# Antibody Fv design against an Xcc1710-like domain

A loop tryptophan, followed by two prolines and flanked by acidic residues, marks the binding site on the target, an Xcc1710-like domain-containing protein from unclassified Gammaproteobacteria. All structures and binding effects here are computed, not measured.

Target: MKIDIDYNPKGYNKIQGYSAGKIIIAGRDYTSSLILMRSSLISDWPPERHTDMRSEHFSLFLELKPEVLLIGTGRKLEFLNQEITLPLQRASIGCEVMDTGAACRTYNYLVDEGRDVAAALLMIEPSVI

Starting Fv: VH: EVQLVESGGGLVQPKGSLKLSCAASGFDFSLYIMNWVRQAPGKGLEWVARIGYDNNTPVTYYADSVKDRFTISRDDSQSMLYLQMNNLKTEDTAMYYCVRQRFKYWGQGTSVTVSS VL: DIQMTQSPASLSASVGETVTITCRASGNIDIYLAWFQQKQGKSPQLLVYNADYLADGVPSRFSGSGSGTQYSLKINSLQPEDFGSYYCQHRYNDYLTFGGGTKLEIK

Predicted complex (target, then binder):
């Protein structure tokens, strides 16, 4: 059985805000890693840190087939081992890795342009003071 | 529906060995970090071990109380989690739970009694 | 190694009362703290994660708070089904230690 999918048939998923430990979508707080597309959302996506990521975590995009996948790595841009996204590249899915804040802003921009974009987002780690 | 079913518990003598199993179903097991948690009779919860990945390399973590005696392992093709327990002590007597990554899903537990 | 100190160890209260259980970490765990409820003879159930977020299906009379090293679980207007044991757990790293527990008994 796959990760649960929340389908939103009546609206467009746009990110309303984000902060350390949460992303706000359609008035709801999400506090675990997630995948977001215009009309669907997968909560509780298993990777919590960039080092948790495996190619298997991205295999669902071979079925979803977005034009571009944005990968948000948390507070900072973190590099991923290229083998993790190689199957997506072979399927002509554009992959862009960035910090989660940048991914949230870029996702909204691309959705507003009508692009077929998906975002796989780790949470921004809380700042310790 | 997510299910975790433990098995392999029983009565064992001190210094003996036992292997616990957890059969997972209702989700893609290979995507998740897995844990063992135990609870001695009348006592609190104790996290025992965790198995996940660092990039594509399996990685394991253990509580000090079981380190070098217990080995957590997994078989993703069969959706199975294991706990090999060696050199068992009476203080290892507990209910052992299989628990998925974010601790929302727990098995029913399997009982281990270490007694002479 | 981060130790979790939970207090009180036991607590008696009546239906309708409000209670607070506390948990102190030996080092900063940011907000990576969860609370669990366990009823006699059952597996534990997640109540709160990330300090103050309720798990699905948990009544709003439960609330979590705290940051850094000090955390609390508050139960407003206790119901008969709330009696049992409560545990905190940090998730700051890969060594997920639990607090010693609080037994909540009917007065």
């Amino acid at each position: 059985m796959k990760i649960d999918i929340d389908y939103n048939p009546k609206g467009y998923n746009k990110i309303q805000g984000y902060s350390a430990g949460k992303i706000i979508i359609a008035g709801r707080d999400y506090t675990s890693s997630l995948i977001l597309m215009r009309s669907s959302l997968i909560s509780d996506w298993p990777p919590e840190r960039h080092t948790d990521m495996r190619s298997e975590h991205f295999s669902l995009f071979l079925e979803l087939k977005p034009e571009v996948l944005l990968i948000g790595t948390g507070r900072k841009l973190e590099f991923l081992n290229q083998e993790i996204t190689l199957p997506l590249q072979r399927a002509s899915i554009g992959c862009e890795v960035m910090d989660t804040g940048a991914a949230c802003r870029t996702y909204n921009y691309l959705v507003d342009e009508g692009r077929d974009v998906a975002a796989a987002l780790l949470m921004i780690e809380p700042s310790v003071i | 529906e997510v299910q975790l079913v433990e098995s392999g518990g029983g009565l064992v003598q001190p210094k003996g060995s036992l292997k616990l199993s957890c059969a997972a179903s209702g989700f893609d097991f290979s995507l998740y970090i897995m844990n063992w948690v135990r609870q001695a009779p009348g006592k609190g919860l104790e996290w025992v071990a965790r198995i996940g990945y660092d990039n594509n390399t399996p990685v394991t973590y253990y509580a000090d109380s079981v380190k070098d005696r217990f080995t957590i392992s997994r078989d993703d093709s069969q959706s199975m989690l294991y706990l090999q327990m060696n050199n068992l002590k009476t203080e290892d007597t507990a209910m052992y739970y299989c628990v998925r990554q974010r601790f929302k899903y727990w098995g029913q537990g399997t009982s281990v009694t270490v007694s002479s | 190694d981060i130790q979790m100190t939970q207090s009180p160890a036991s607590l008696s209260a009546s239906v309708g009362e409000t209670v607070t259980i506390t948990c102190r970490a030996s080092g900063n765990i940011d907000i990576y703290l969860a609370w669990f409820q366990q009823k006699q003879g059952k597996s534990p159930q997640l109540l709160v994660y990330n300090a103050d977020y309720l798990a699905d299906g948990v009544p709003s009379r439960f609330s979590g708070s705290g940051s850094g090293t000090q955390y609390s679980l508050k139960i407003n207007s206790l119901q008969p089904e709330d009696f049992g044991s409560y545990y905190c757990q940090h998730r700051y790293n890969d060594y997920l230690t639990f607090g010693g527990g609080t037994k909540l008994e009917i007065k």

Numbering is sequential along each chain, with no antibody scheme applied.

Trial 1. Heavy-chain S30H+Y53L alters two neighbours of target R54: S30 in CDR-H1 makes a backbone hydrogen bond with it, and Y53 in CDR-H2 rests against it. The predicted verdict is a large loss. The variant cannot be placed reliably. Leucine may be a poor substitute for a flat ring beside arginine, though the histidine could also contribute.

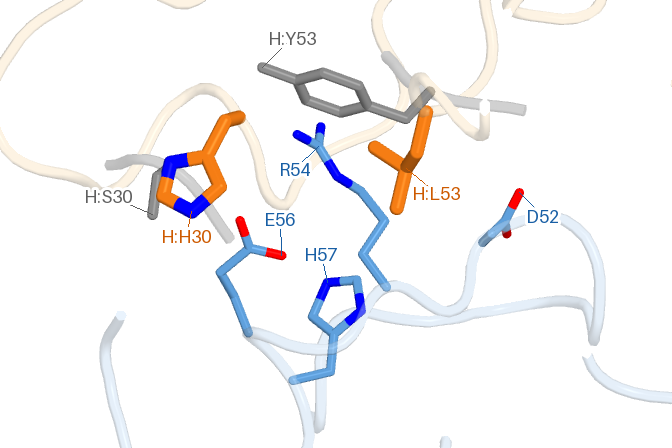
Heavy-chain S30H+Y53L near target D52, R54, E56 and H57, with old side chains gray, new ones orange and target residues blue. Each close-up shows one of several predicted models, with close polar atoms joined by dashes; the text counts only contacts that most of the models share.

Trial 2. Heavy-chain Y32V + light-chain N28M replaces a CDR-H1 ring lying on target P46 and a CDR-L1 residue grazing target V128. According to the structural model, binding decreases sharply. No dependable pose emerges. Aromatic rings stack well on proline, so losing the tyrosine is the likelier cause.

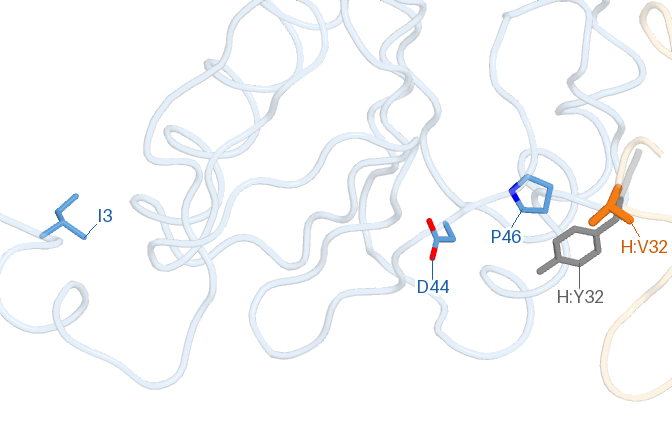
Heavy-chain Y32V with target I3, D44 and P46.

Trial 3. In heavy-chain D28G+R102S, D28 has no lasting target contact, while R102 in CDR-H3 hydrogen-bonds to the backbone of target D44 and W45 and salt-bridges to E48. The variant's predicted affinity falls far below the running best. Its pose is uncertain, but serine presumably lacks the reach and charge for this acidic loop.

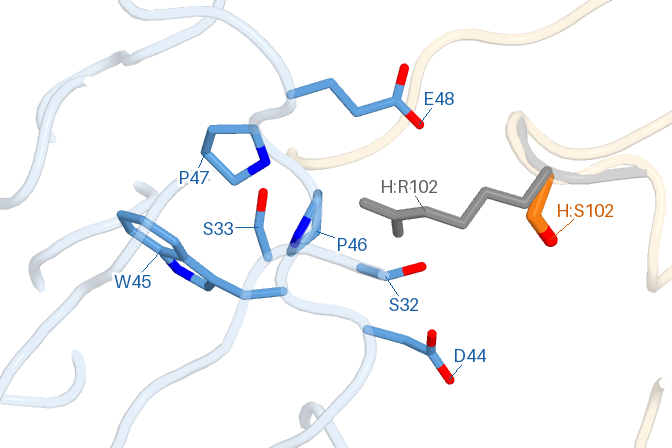
Heavy-chain R102S, laid onto the earlier pose, near target D44, W45 and E48.

Trial 4. Heavy-chain D54S+N56G changes CDR-H2, where D54 brushes target T51, and N56 leans on target R54 and hydrogen-bonds to E83. Here the pair raises predicted binding and becomes the running best. S54 and G56 make only faint contact, but heavy-chain N55 now nestles against target T51. Glycine may let the loop settle, or removing a negative charge may suit the acidic surroundings.

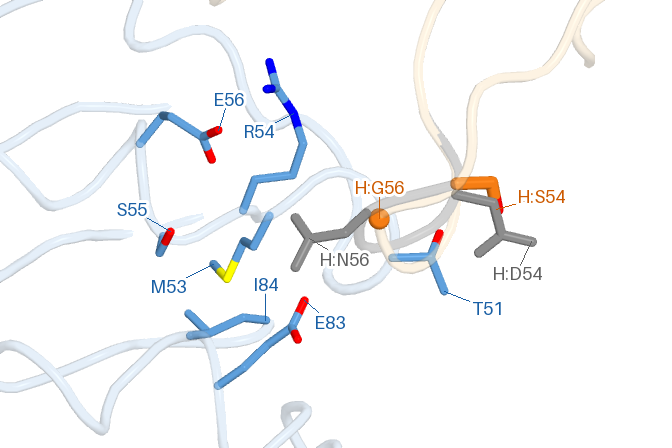
Heavy-chain D54S+N56G with target T51, R54 and E83.

Trial 5. Heavy-chain Y32L + light-chain Y53W replaces the tyrosines lying on target P46 and T31, respectively. The computed verdict is a large loss. There is no trustworthy pose to inspect. Leucine may not reproduce the ring's fit on proline, and tryptophan may crowd CDR-L2.

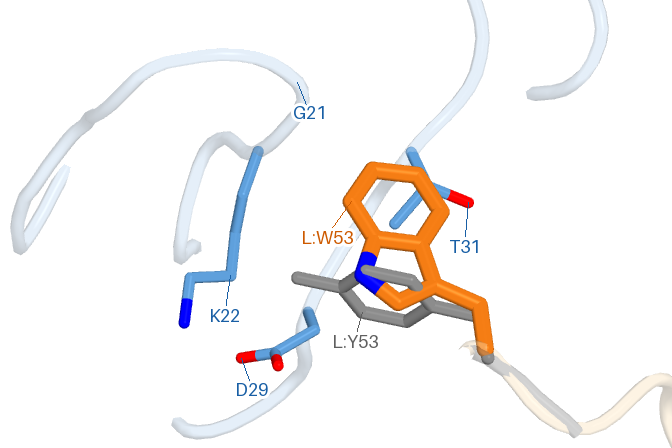
Light-chain Y53W, laid onto the earlier pose, near target K22, D29 and T31.

Trial 6. Heavy-chain S30D+R102K changes the backbone partner of target R54 and the arginine that engages target S32, D44, W45 and E48. The model predicts much weaker binding. D30 keeps the backbone bond. K102 hydrogen-bonds to target S32 and salt-bridges to D44, as heavy-chain R100 now also does, but the bonds to the target backbone and the E48 bridge disappear. Positive charge alone seems unable to replace arginine's spread of hydrogen-bond donors, although D30 may share the blame.

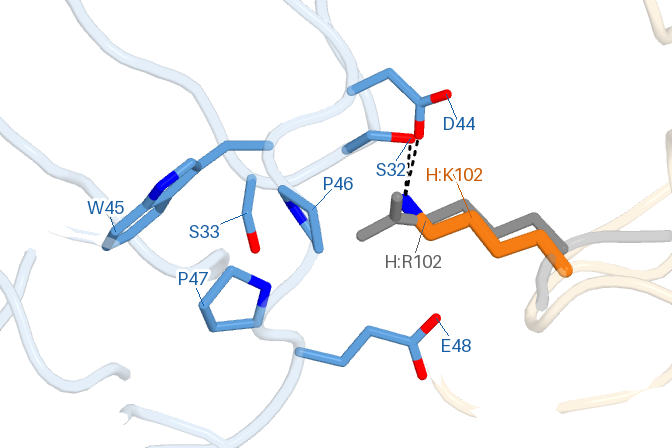
Heavy-chain R102K with target S32, D44, W45 and E48.

Trial 7. Heavy-chain S54D+N55D sits beside target T51, which S54 skims and N55 holds through side-chain contact and a backbone-to-backbone hydrogen bond. Predicted affinity drops relative to the running best. D55 keeps the hydrogen bond but loses the snug fit. Two added carboxylates are probably unfavourable so near target D52.

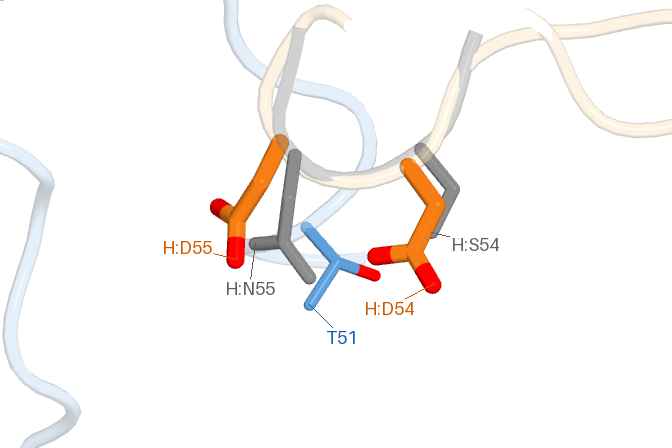
Heavy-chain S54D+N55D beside target T51.

Trial 8. Heavy-chain Y53D+Y105D replaces the ring against target R54 and a CDR-H3 tyrosine with no persistent target contact. Here modelled binding falls steeply. The complex is too uncertain to read. Aspartate could in principle pair with arginine, but the ring's surface seems more useful, and Y105D might separately disturb CDR-H3.

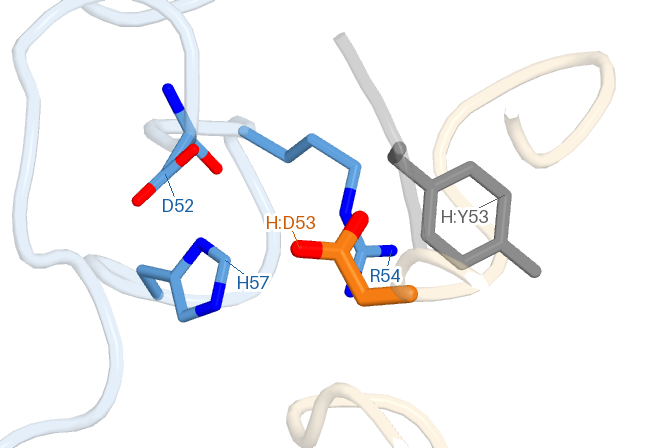
Heavy-chain Y53D, laid onto the earlier pose, near target D52, R54 and H57.

Trial 9. Heavy-chain I33K + light-chain D30S changes a CDR-H1 residue with no regular target contact and a CDR-L1 residue grazing target S127. The predicted verdict is a gain, and both mutations join the running best. K33 salt-bridges to target E48 and D52. It also lies near target R49, while heavy-chain R50 no longer does. Light-chain S30 only brushes target P126 and V128, so the bridges are the likelier source of the gain.

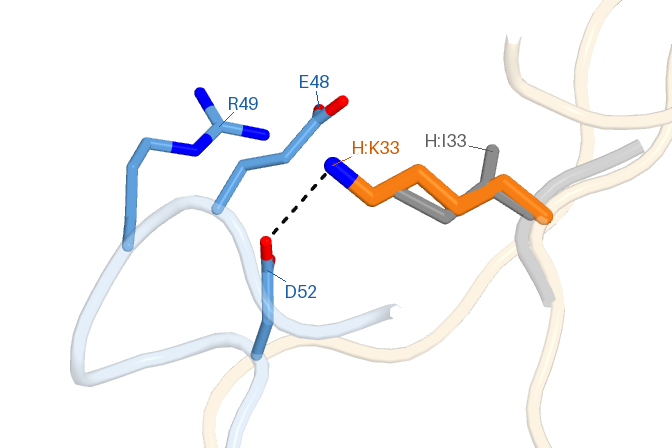
Heavy-chain I33K with target E48, R49 and D52.

Trial 10. Heavy-chain Y32Q + light-chain Y92M replaces the ring on target P46 and a CDR-L3 tyrosine at the edge of target V128. According to the model, binding decreases. Q32 hardly reaches P46, M92 stays marginal, and light-chain N50 loses its hydrogen bond to the backbone of target T31. This again suggests that the proline favours an aromatic partner.

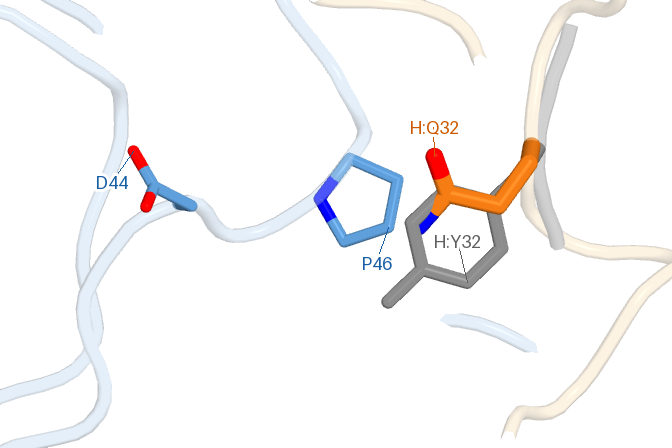
Heavy-chain Y32Q with target D44 and P46.

Trial 11. Heavy-chain K33L + light-chain N50E changes the lysine bridging target E48 and D52 and the CDR-L2 asparagine bonded to the side chain and backbone of target T31. Expected affinity is lower than for the running best. L33 merely grazes target R49, which heavy-chain R50 approaches again, and E50 only skims target G21 and T31. Either set of lost polar bonds could explain the decline.

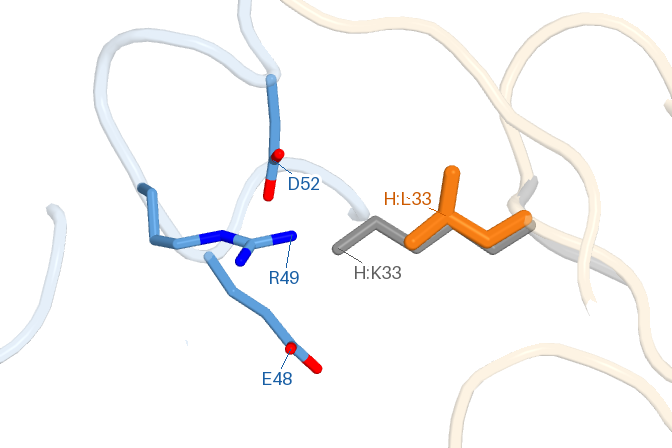
Heavy-chain K33L with target E48, R49 and D52.

Trial 12. Heavy-chain S54T + light-chain Y92S changes residues in faint contact with target T51 and V128, respectively. Here predicted binding holds about steady, and the running best stands. T54 stays peripheral and S92 loses contact. Light-chain R91 gains a salt bridge to target E48 as heavy-chain Q101 loses its hydrogen bond there, and heavy-chain R102 meets target S32. These shifts may roughly cancel.

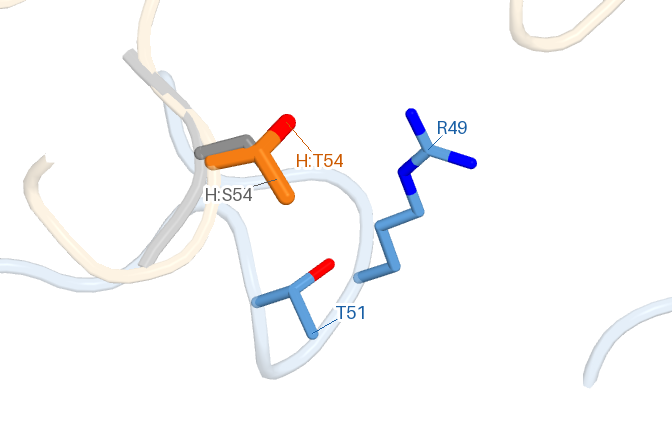
Heavy-chain S54T with target R49 and T51.

Trial 13. Heavy-chain Y53L+S54G replaces the ring on target R54 and the serine skimming target T51. The computed verdict is a large loss. L53 only grazes target D52, R54 and H57, G54 makes no stable contact, and heavy-chain N55 loses its hold on target T51, hydrogen bond included. Losing the ring, adding flexibility or both may unseat CDR-H2.

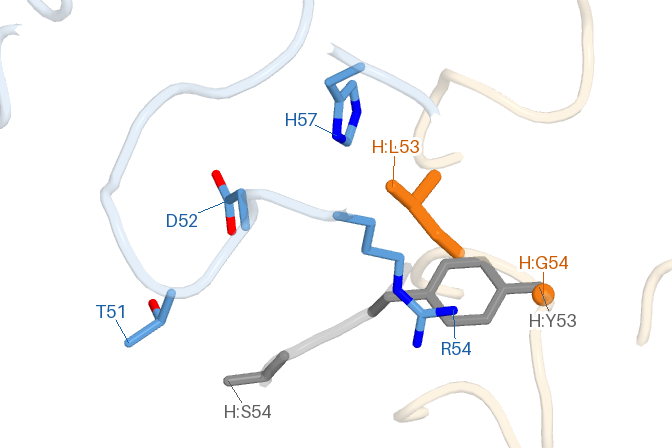
Heavy-chain Y53L+S54G with target T51, D52, R54 and H57.

Trial 14. Heavy-chain Y53Q+Q101S changes the same tyrosine and a CDR-H3 glutamine that hydrogen-bonds to target E48 and the backbone of P46. The model predicts a steep decrease in binding. Q53 lies against target D52 and R54 and bonds to the D52 backbone, while S101 loses contact. The new bond apparently cannot make up for the lost ring and the shortened CDR-H3 side chain.

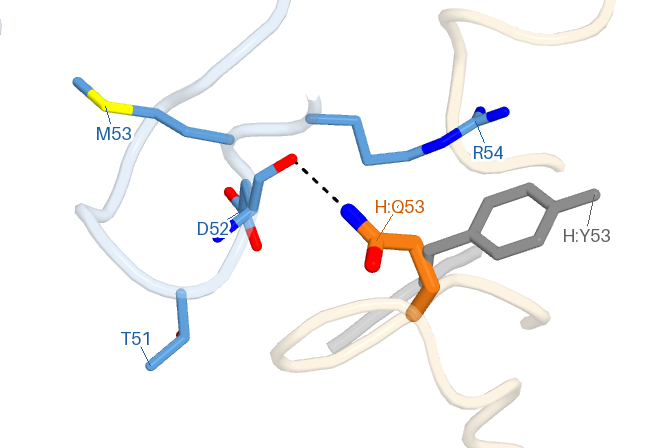
Heavy-chain Y53Q with target T51, D52, M53 and R54.

The best design overall comes from trial 9 and carries heavy-chain I33K+D54S+N56G and light-chain D30S. It is predicted to bind far better than the start, with a confidently modelled interface.

Final Fv: VH: EVQLVESGGGLVQPKGSLKLSCAASGFDFSLYKMNWVRQAPGKGLEWVARIGYSNGTPVTYYADSVKDRFTISRDDSQSMLYLQMNNLKTEDTAMYYCVRQRFKYWGQGTSVTVSS VL: DIQMTQSPASLSASVGETVTITCRASGNISIYLAWFQQKQGKSPQLLVYNADYLADGVPSRFSGSGSGTQYSLKINSLQPEDFGSYYCQHRYNDYLTFGGGTKLEIK

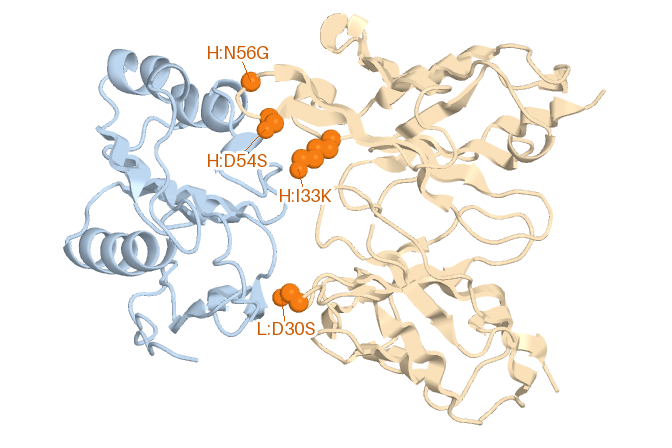
The final complex, with the target pale blue, the binder pale orange and side chains that differ from the start as orange spheres.

Since every trial pairs two mutations, the preferences at single positions are inferences. For the target loop from D44 to R54, the predictions favour lysine at heavy-chain 33 between target E48 and D52, and arginine at heavy-chain 102 with glutamine at 101 to bond with E48 and the loop backbone. They favour tyrosines at heavy-chain 32 and 53, against target P46 and R54. In CDR-H2, serine or threonine at 54 and glycine at 56 suit the fit of N55 against target T51.

On the light chain, the favoured design keeps N50 and Y53 at target T31, Y32 on target P126 and D94 paired with target R49. The predictions argue against shrinking the two heavy-chain tyrosines, replacing heavy-chain R102 even with lysine, and adding acidic side chains to CDR-H2.